# Mutating a nanobody against a DUF402 domain-containing protein

The target is a DUF402 domain-containing protein from Bacillales: MLKRKYGSRYDWKRILKRSYVERYIVSPEFEGYVTLFRMHTVSAPLHKTYEGKSVCIADEGFSWMQHFPTGKRYSVTTVFNGDNEIVQWYIDICSENGYCETNGPWMDDMFLDLIVLPTENSGE

The starting nanobody, numbered sequentially along its chain: QVQLQESGGGLVQAGGSLRLSCAASGSISSLDLMTWYRQAPGKQREWVATMFFEDLIFYASSVEGRFTLSRDNAKNTVYLQMNSLKPEDTAVYYCNLYRGITSYWGQGTQVTVSS

The two are predicted to dock like this:
């Protein structure tokens, strides 16, 4: 019923050239896969509008880092711009997440997500 | 709640070296994102380097090959080794840590590179 999304986004045609890394992390706070890819060449930038603000979420030099917590029904994507600043987190609700030998970590997206934008915390 | 303290800044001649330190008040997790930024007077903050997973480091093109980011988990400290310094490296250098969605900043350390 739902679309399976991979941390690599290997079939995302917008990204023409990328580098990709995955790690399996075990720590007291988290166990699961973490993926990171960097967009070297894209066909066009991607913008999303949230509460009247336009946020670029994909363009050359951007990176997406995605956490796949083992046994949980959510996944978190952190978006870094070309200056490696975080521009958003989005949390996908999924029916499950897993691992594919060919394409790496994945989650079955339920089309429900939460968007968190960074807040300034200097001196606050 | 994490407090960050930068140190190691100063005045140095072009071509020289400095090592900046960022000491954290507690343990630094492999999931924490450790970043250095810098800001010269009248300019916007510029990204310098970020460490992912304790072992994957991205550098800004302006510093790649001259700066090295490293960490010492036993001392809860991240280091920025700055070599072959140029006058355009003059700035206040800030250490930043992201833990989850929470960002922590140090107060900054001044680096001045003279001709």
């Amino acid at each position: 019923m739902l679309k399976r999304k991979y941390g690599s986004r290997y079939d995302w045609k917008r990204i023409l050239k990328r580098s990709y890394v995955e790690r399996y992390i075990v720590s007291p706070e988290f166990e699961g896969y973490v993926t990171l890819f960097r967009m070297h060449t894209v066909s066009a930038p991607l913008h999303k509008t949230y509460e009247g603000k336009s946020v670029c979420i994909a363009d050359e030099g951007f990176s997406w880092m995605q956490h796949f917590p083992t046994g949980k029904r959510y996944s978190v994507t952190t978006v870094f711009n070309g200056d490696n600043e975080i521009v958003q987190w989005y949390i996908d609700i999924c029916s499950e997440n897993g691992y594919c030998e060919t394409n790496g970590p994945w989650m079955d997206d339920m089309f429900l997500d939460l968007i968190v934008l960074p807040t300034e915390n200097s001196g606050e | 709640q994490v407090q960050l303290q930068e140190s190691g800044g100063g005045l140095v001649q072009a071509g020289g070296s400095l090592r900046l330190s960022c000491a954290a008040s507690g343990s630094i997790s492999s999931l924490d994102l450790m970043t250095w930024y810098r800001q010269a007077p009248g300019k916007q903050r510029e990204w310098v380097a970020t460490m992912f997973f304790e072992d994957l480091i991205f550098y800004a093109s302006s510093v790649e090959g001259r700066f090295t980011l490293s960490r010492d988990n036993a001392k809860n400290t991240v280091y920025l080794q700055m070599n072959s310094l140029k006058p355009e490296d003059t700035a206040v250098y800030y250490c930043n840590l992201y833990r989850g969605i929470t960002s922590y900043w140090g107060q900054g350390t001044q680096v001045t590179v003279s001709s």

All structures and binding changes here are computational predictions rather than experimental observations.

## Candidate 1

Problem: What does mutating the binder's serine 30 to glutamate do in CDR1?

Solution: It comes out behind the parent in the prediction. Glu30 rests against target Ile25, which serine only grazes, but binder Phe53 loses target Met65. A charge may suit this hydrophobic neighbour poorly.

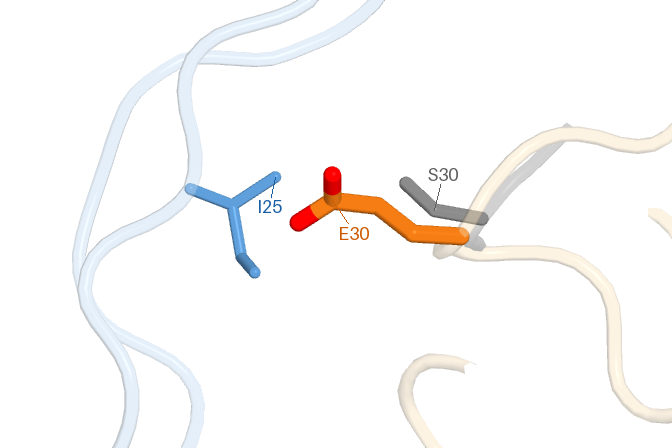
Serine 30 (gray) to glutamate (orange), beside target Ile25 (blue). Here and below, any dashes link polar atoms that lie close in one sampled model; the discussion ignores those that don't recur across predictions.

## Candidate 2

Problem: Does changing the binder's serine 103 to glutamine matter in CDR3?

Solution: The prediction is about level, so the parent stays. Serine has no lasting target contact, and the longer glutamine merely brushes target Ser122.

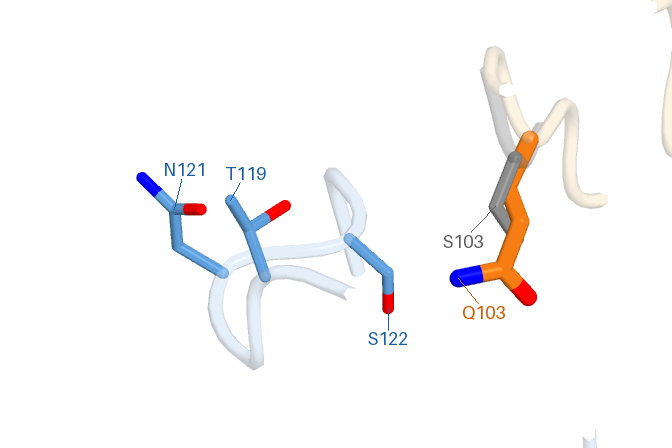
Serine 103 to glutamine, with target Thr119, Asn121 and Ser122.

## Candidate 3

Problem: How does the binder's tyrosine 98 to histidine fare in CDR3?

Solution: It is inferior by the score. Tyrosine lies against target Ile86 and Trp89, while histidine keeps only Ile86. The smaller, more polar ring probably cannot span this hydrophobic patch.

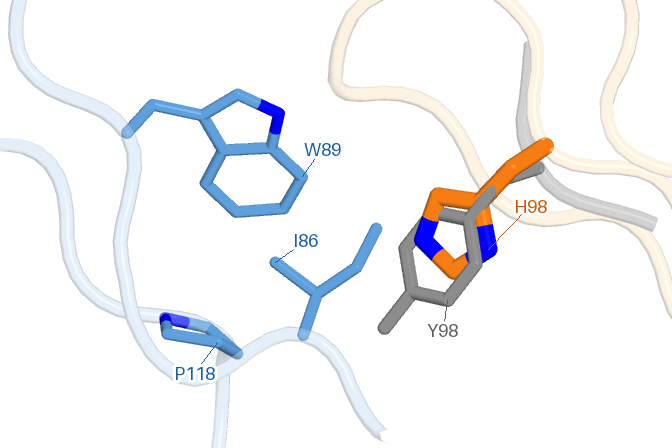
Tyrosine 98 to histidine, with target Ile86, Trp89 and Pro118.

## Candidate 4

Problem: What follows from the binder's phenylalanine 58 to tyrosine, in CDR2?

Solution: The candidate comes out ahead in the prediction and becomes the parent. Both rings contact target Leu36 and Arg38. Elsewhere, binder Leu56 gains target Val21, while binder Phe53 loses target Met65. The hydroxyl may suit the polar surroundings of Arg38, though no new hydrogen bond appears.

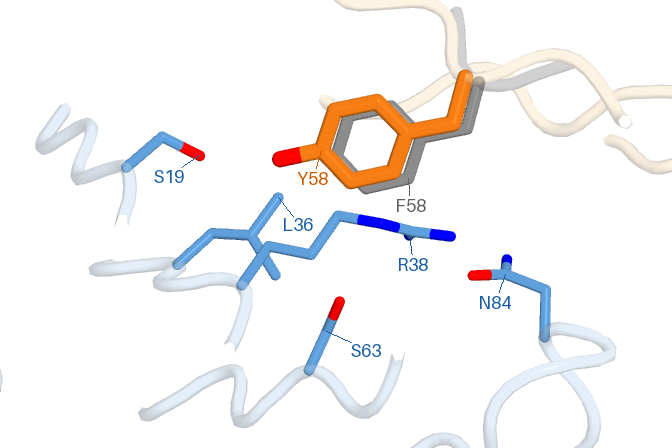
Phenylalanine 58 to tyrosine, with target Leu36, Arg38 and nearby residues.

## Candidate 5

Problem: What happens in CDR2 on mutating the binder's phenylalanine 52 to proline?

Solution: It falls far behind in the prediction. Phenylalanine covers target Leu36, Met65 and Phe80; proline reaches only Leu36, probably leaving hydrophobic surface uncovered. Binder Tyr37 gains a hydrogen bond to target Asn84's backbone, but binder Thr50 loses its bond to Asn84, and binder Tyr58 leaves target Arg38.

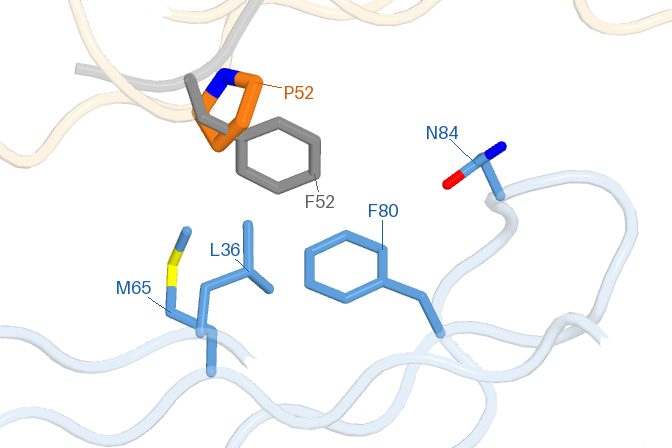
Phenylalanine 52 to proline, with target Leu36, Met65, Phe80 and Asn84.

## Candidate 6

Problem: And the binder's phenylalanine 52 to histidine?

Solution: The score is about even, and the parent stays. Histidine keeps target Leu36, Met65 and Phe80, and binder Phe53 regains Met65. A flat ring seems sufficient, even a polar one.

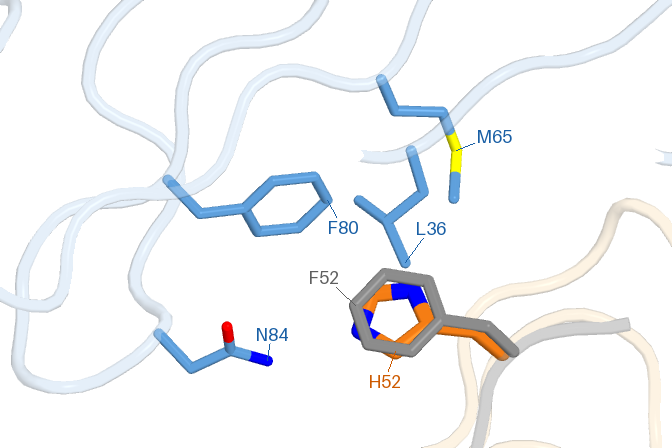
Phenylalanine 52 to histidine, with target Leu36, Met65, Phe80 and Asn84.

## Candidate 7

Problem: What does the binder's isoleucine 101 to methionine do in CDR3?

Solution: Superior by the score, it becomes the parent. In the previous parent, isoleucine contacts only target Trp89; methionine adds Ile91 and Val116. Its long, flexible chain plausibly reaches further into this hydrophobic cluster.

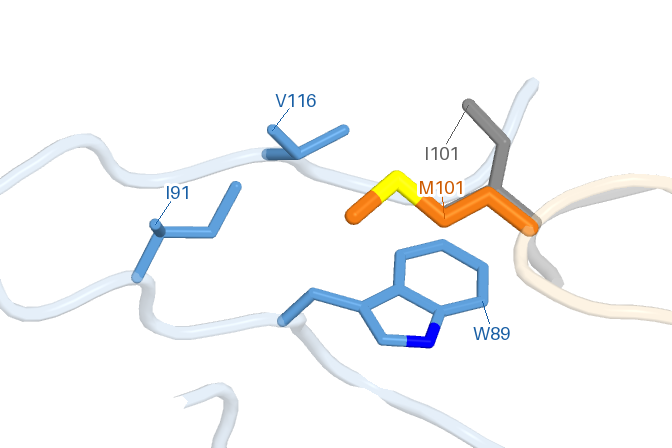
Isoleucine 101 to methionine, with target Trp89, Ile91 and Val116.

## Candidate 8

Problem: What if the binder reverts tyrosine 58 to phenylalanine?

Solution: The reversal comes out behind in the prediction, so tyrosine stays. Both rings meet target Leu36 and Arg38, so the contacts leave the difference unexplained, but the result again favors the hydroxyl.

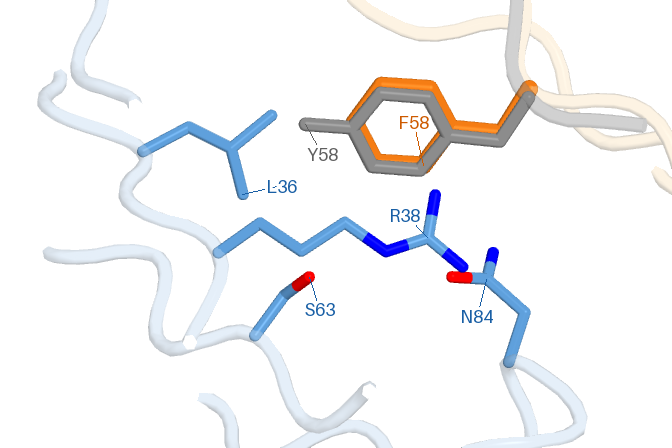
Tyrosine 58 to phenylalanine, with target Leu36, Arg38, Ser63 and Asn84.

## Candidate 9

Problem: How does the binder's serine 30 to methionine compare?

Solution: It roughly ties in the prediction and is not kept. Methionine settles against target Ile25, which serine only skims. Target Glu29 gains a hydrogen bond from binder Ser29 and a contact with binder Leu31. Added contacts evidently need not improve a design.

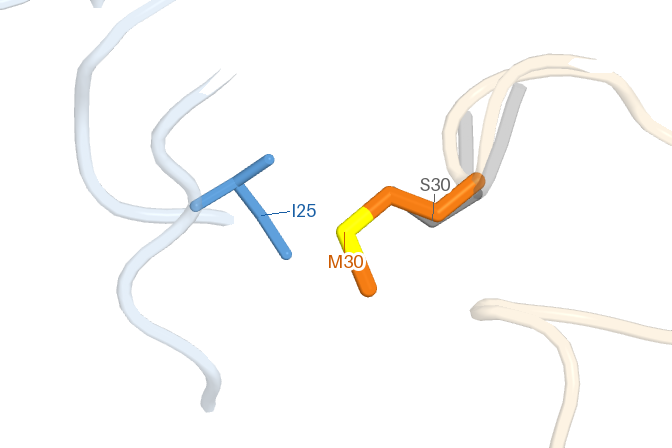
Serine 30 to methionine, beside target Ile25.

## Candidate 10

Problem: What comes of the binder's aspartate 55 to glycine, in CDR2?

Solution: It is far inferior by the score. Aspartate forms a salt bridge with target Arg23, whereas glycine makes no lasting contact, which is the likely cause. Binder Met101 also loses target Ile91. Binder Tyr37 gains a hydrogen bond to target Asn84's backbone and binder Phe53 regains target Met65, without compensating.

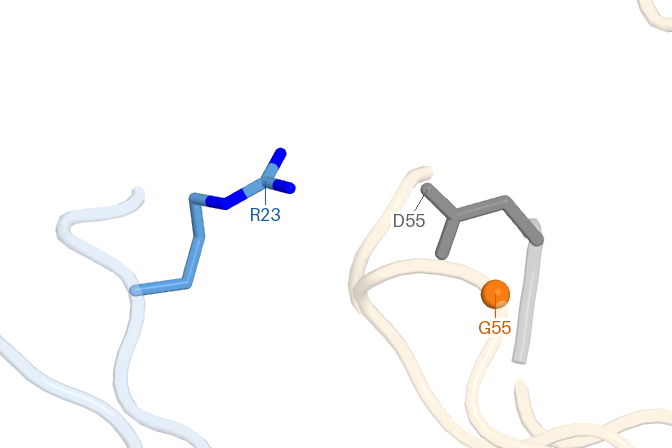
Aspartate 55 to glycine, beside target Arg23.

## Candidate 11

Problem: What about the binder's aspartate 55 to serine?

Solution: This candidate lands far behind in the prediction. The model cannot place it reliably, so its contacts are unknown. Serine is polar but uncharged, suggesting that target Arg23 needs a negative partner.

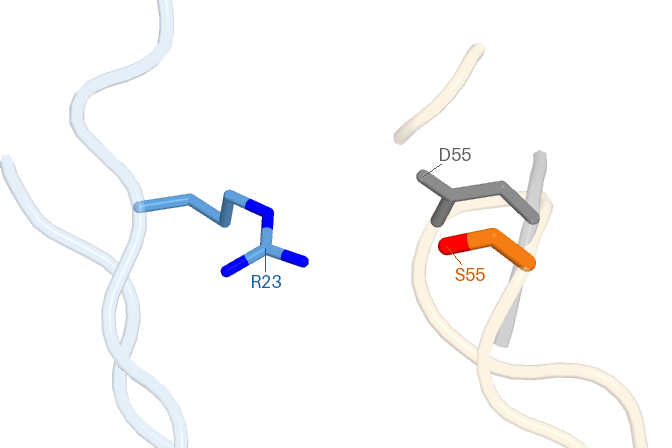
Aspartate 55 to serine, beside target Arg23.

## Candidate 12

Problem: Does the binder's leucine 31 to isoleucine matter in CDR1?

Solution: The score hardly moves, and leucine stays. Both isomers lie against target Ile25 and Phe30, so this hydrophobic patch appears to accept either branching pattern.

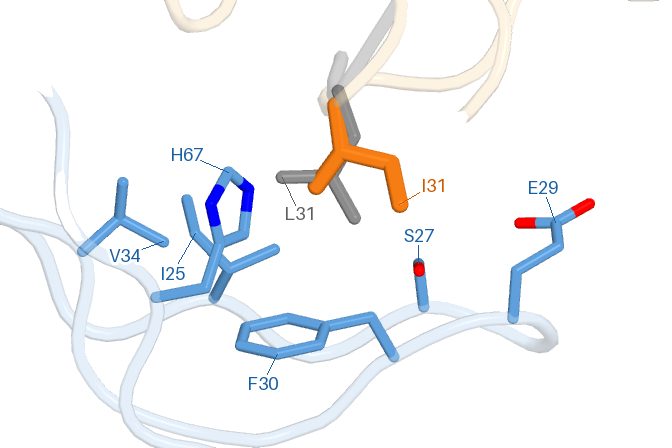
Leucine 31 to isoleucine, with target Ile25, Phe30 and nearby residues.

## Candidate 13

Problem: How does the binder's threonine 50 to proline fare in CDR2?

Solution: By the score it is far inferior, and no dependable binding arrangement emerges. Threonine hydrogen-bonds to target Asn84. Proline lacks the hydroxyl and may also distort the binder's strand; either could be responsible.

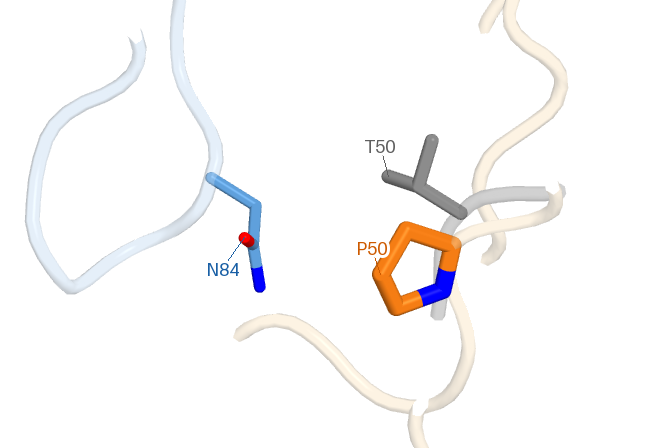
Threonine 50 to proline, beside target Asn84.

## Candidate 14

Problem: What results from the binder's methionine 101 to leucine?

Solution: The prediction puts it far behind the parent. Leucine keeps target Trp89 but loses Ile91 and Val116. Like isoleucine, it is branched and shorter than methionine, so reach seems to matter beyond hydrophobicity.

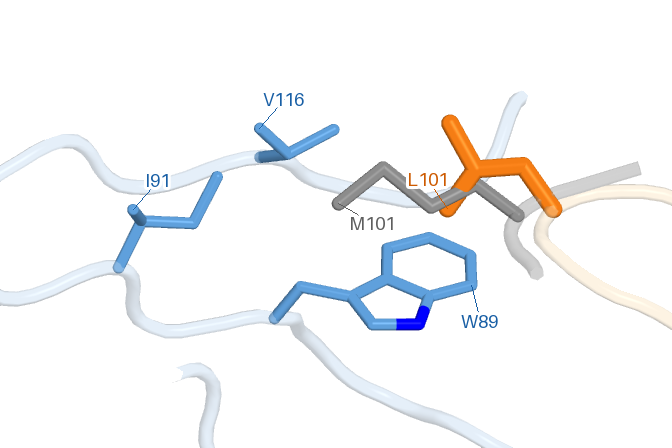
Methionine 101 to leucine, with target Trp89, Ile91 and Val116.

## Candidate 15

Problem: What does the binder's aspartate 55 to tryptophan do?

Solution: It proves far inferior by the score, and its placement on the target is uncertain. Tryptophan cannot form aspartate's salt bridge with target Arg23. With tiny, polar and bulky replacements all faring badly, the missing charge is the simplest explanation.

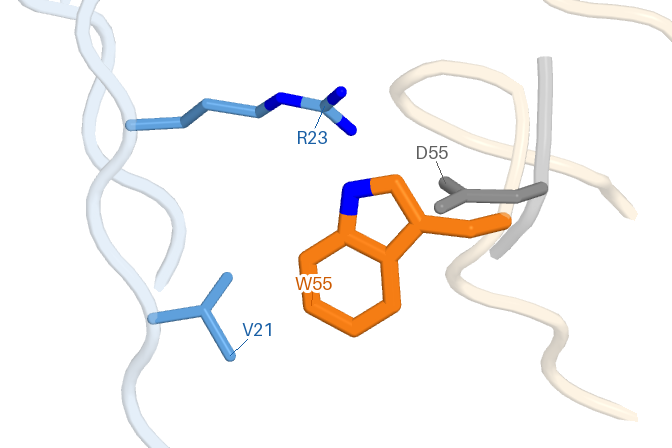
Aspartate 55 to tryptophan, with target Val21 and Arg23.

## Candidate 16

Problem: How does the binder's phenylalanine 52 to tryptophan compare?

Solution: It comes out behind in the prediction. Tryptophan keeps target Leu36, Met65 and Phe80 and adds Ser63. Binder Tyr37 and Tyr98 gain hydrogen bonds to the target's Asn84 backbone and Trp89, respectively, but binder Met101 loses target Ile91. The double ring may be bulky enough to shift the interface.

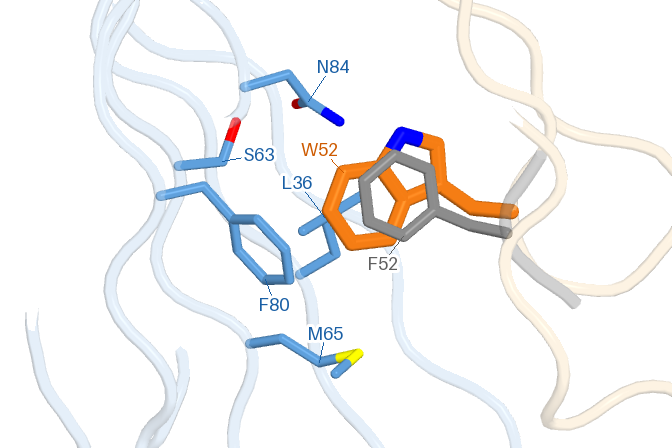
Phenylalanine 52 to tryptophan, with target Leu36, Ser63, Met65, Phe80 and Asn84.

## Candidate 17

Problem: And the binder's phenylalanine 52 to leucine?

Solution: Leucine is far inferior by the score and yields no trustworthy model of the complex. Since histidine is tolerated, ring shape probably matters more than hydrophobicity against target Leu36, Met65 and Phe80.

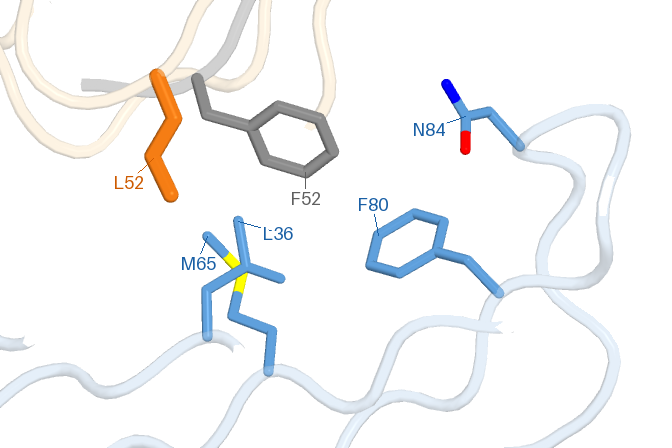
Phenylalanine 52 to leucine, with target Leu36, Met65, Phe80 and Asn84.

## Candidate 18

Problem: What follows from the binder's phenylalanine 52 to tyrosine?

Solution: The prediction is essentially unchanged, so phenylalanine stays. Tyrosine keeps target Leu36, Met65 and Phe80 and adds a hydrogen bond to target Asn84, while binder Phe53 regains Met65. The new bond may only repay the cost of taking the hydroxyl out of water.

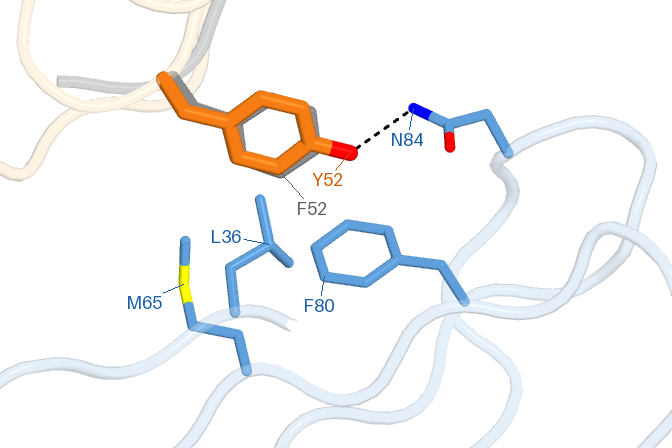
Phenylalanine 52 to tyrosine, with target Leu36, Met65, Phe80 and Asn84.

## Candidate 19

Problem: What does the binder's leucine 56 to valine do in CDR2?

Solution: It comes out ahead in the prediction and becomes the parent. Leucine only grazes target Val21 and Leu36 at this stage, whereas valine sits firmly against Val21. The compact side chain probably fits this strand surface more snugly.

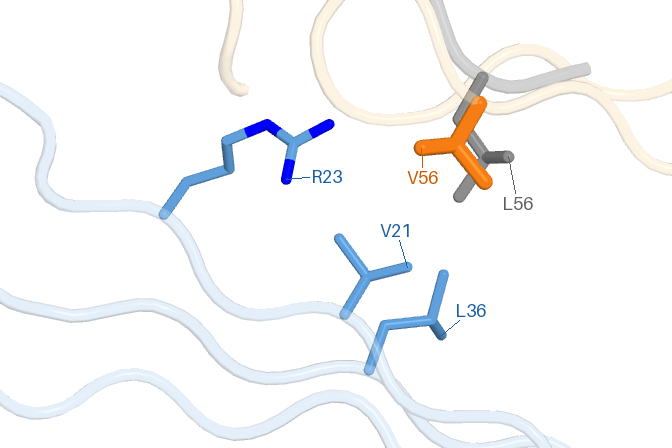
Leucine 56 to valine, with target Val21, Arg23 and Leu36.

## What this target wants from a binder

The best design carries three mutations: leucine 56 to valine, phenylalanine 58 to tyrosine and isoleucine 101 to methionine. It comes out far ahead of the start in the prediction, with a confidently modelled interface.

Its sequence is: QVQLQESGGGLVQAGGSLRLSCAASGSISSLDLMTWYRQAPGKQREWVATMFFEDVIYYASSVEGRFTLSRDNAKNTVYLQMNSLKPEDTAVYYCNLYRGMTSYWGQGTQVTVSS

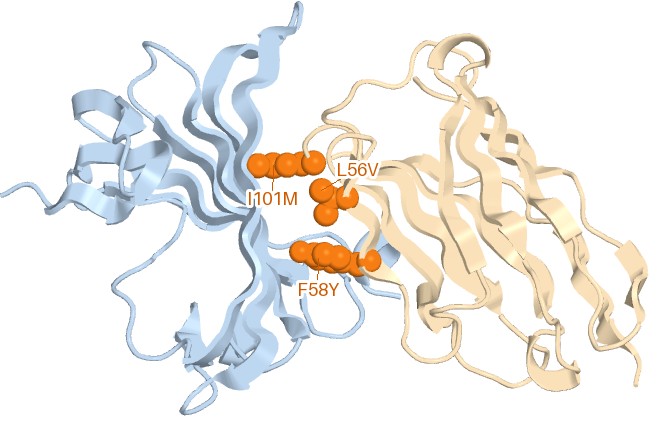
The final complex, with the target pale blue, the binder pale orange and the mutated side chains as orange spheres.

The predictions favor a binder that covers the target's hydrophobic strands and holds them with a few polar contacts. In CDR2, they favor a single aromatic ring at 52 against target Leu36, Met65 and Phe80, a compact valine at 56 against target Val21, and tyrosine at 58 against target Leu36 and Arg38. The polar anchors are binder Asp55, paired with target Arg23, and binder Thr50, bonded to target Asn84.

In CDR3, they favor tyrosine at 98 across target Ile86 and Trp89, and a long, flexible methionine at 101, which meets target Trp89 and Val116 in the final model. In CDR1, leucine or isoleucine at 31 serves target Ile25 and Phe30. Binder Leu33, Trp47 and Phe53 also make contacts, and binder Arg45 forms a salt bridge with target Glu124, but these positions are untested.

The predictions argue against removing the charge at binder position 55, and against proline at 50, a non-aromatic or oversized residue at 52, histidine at 98, shorter branched chains at 101 and glutamate at 30.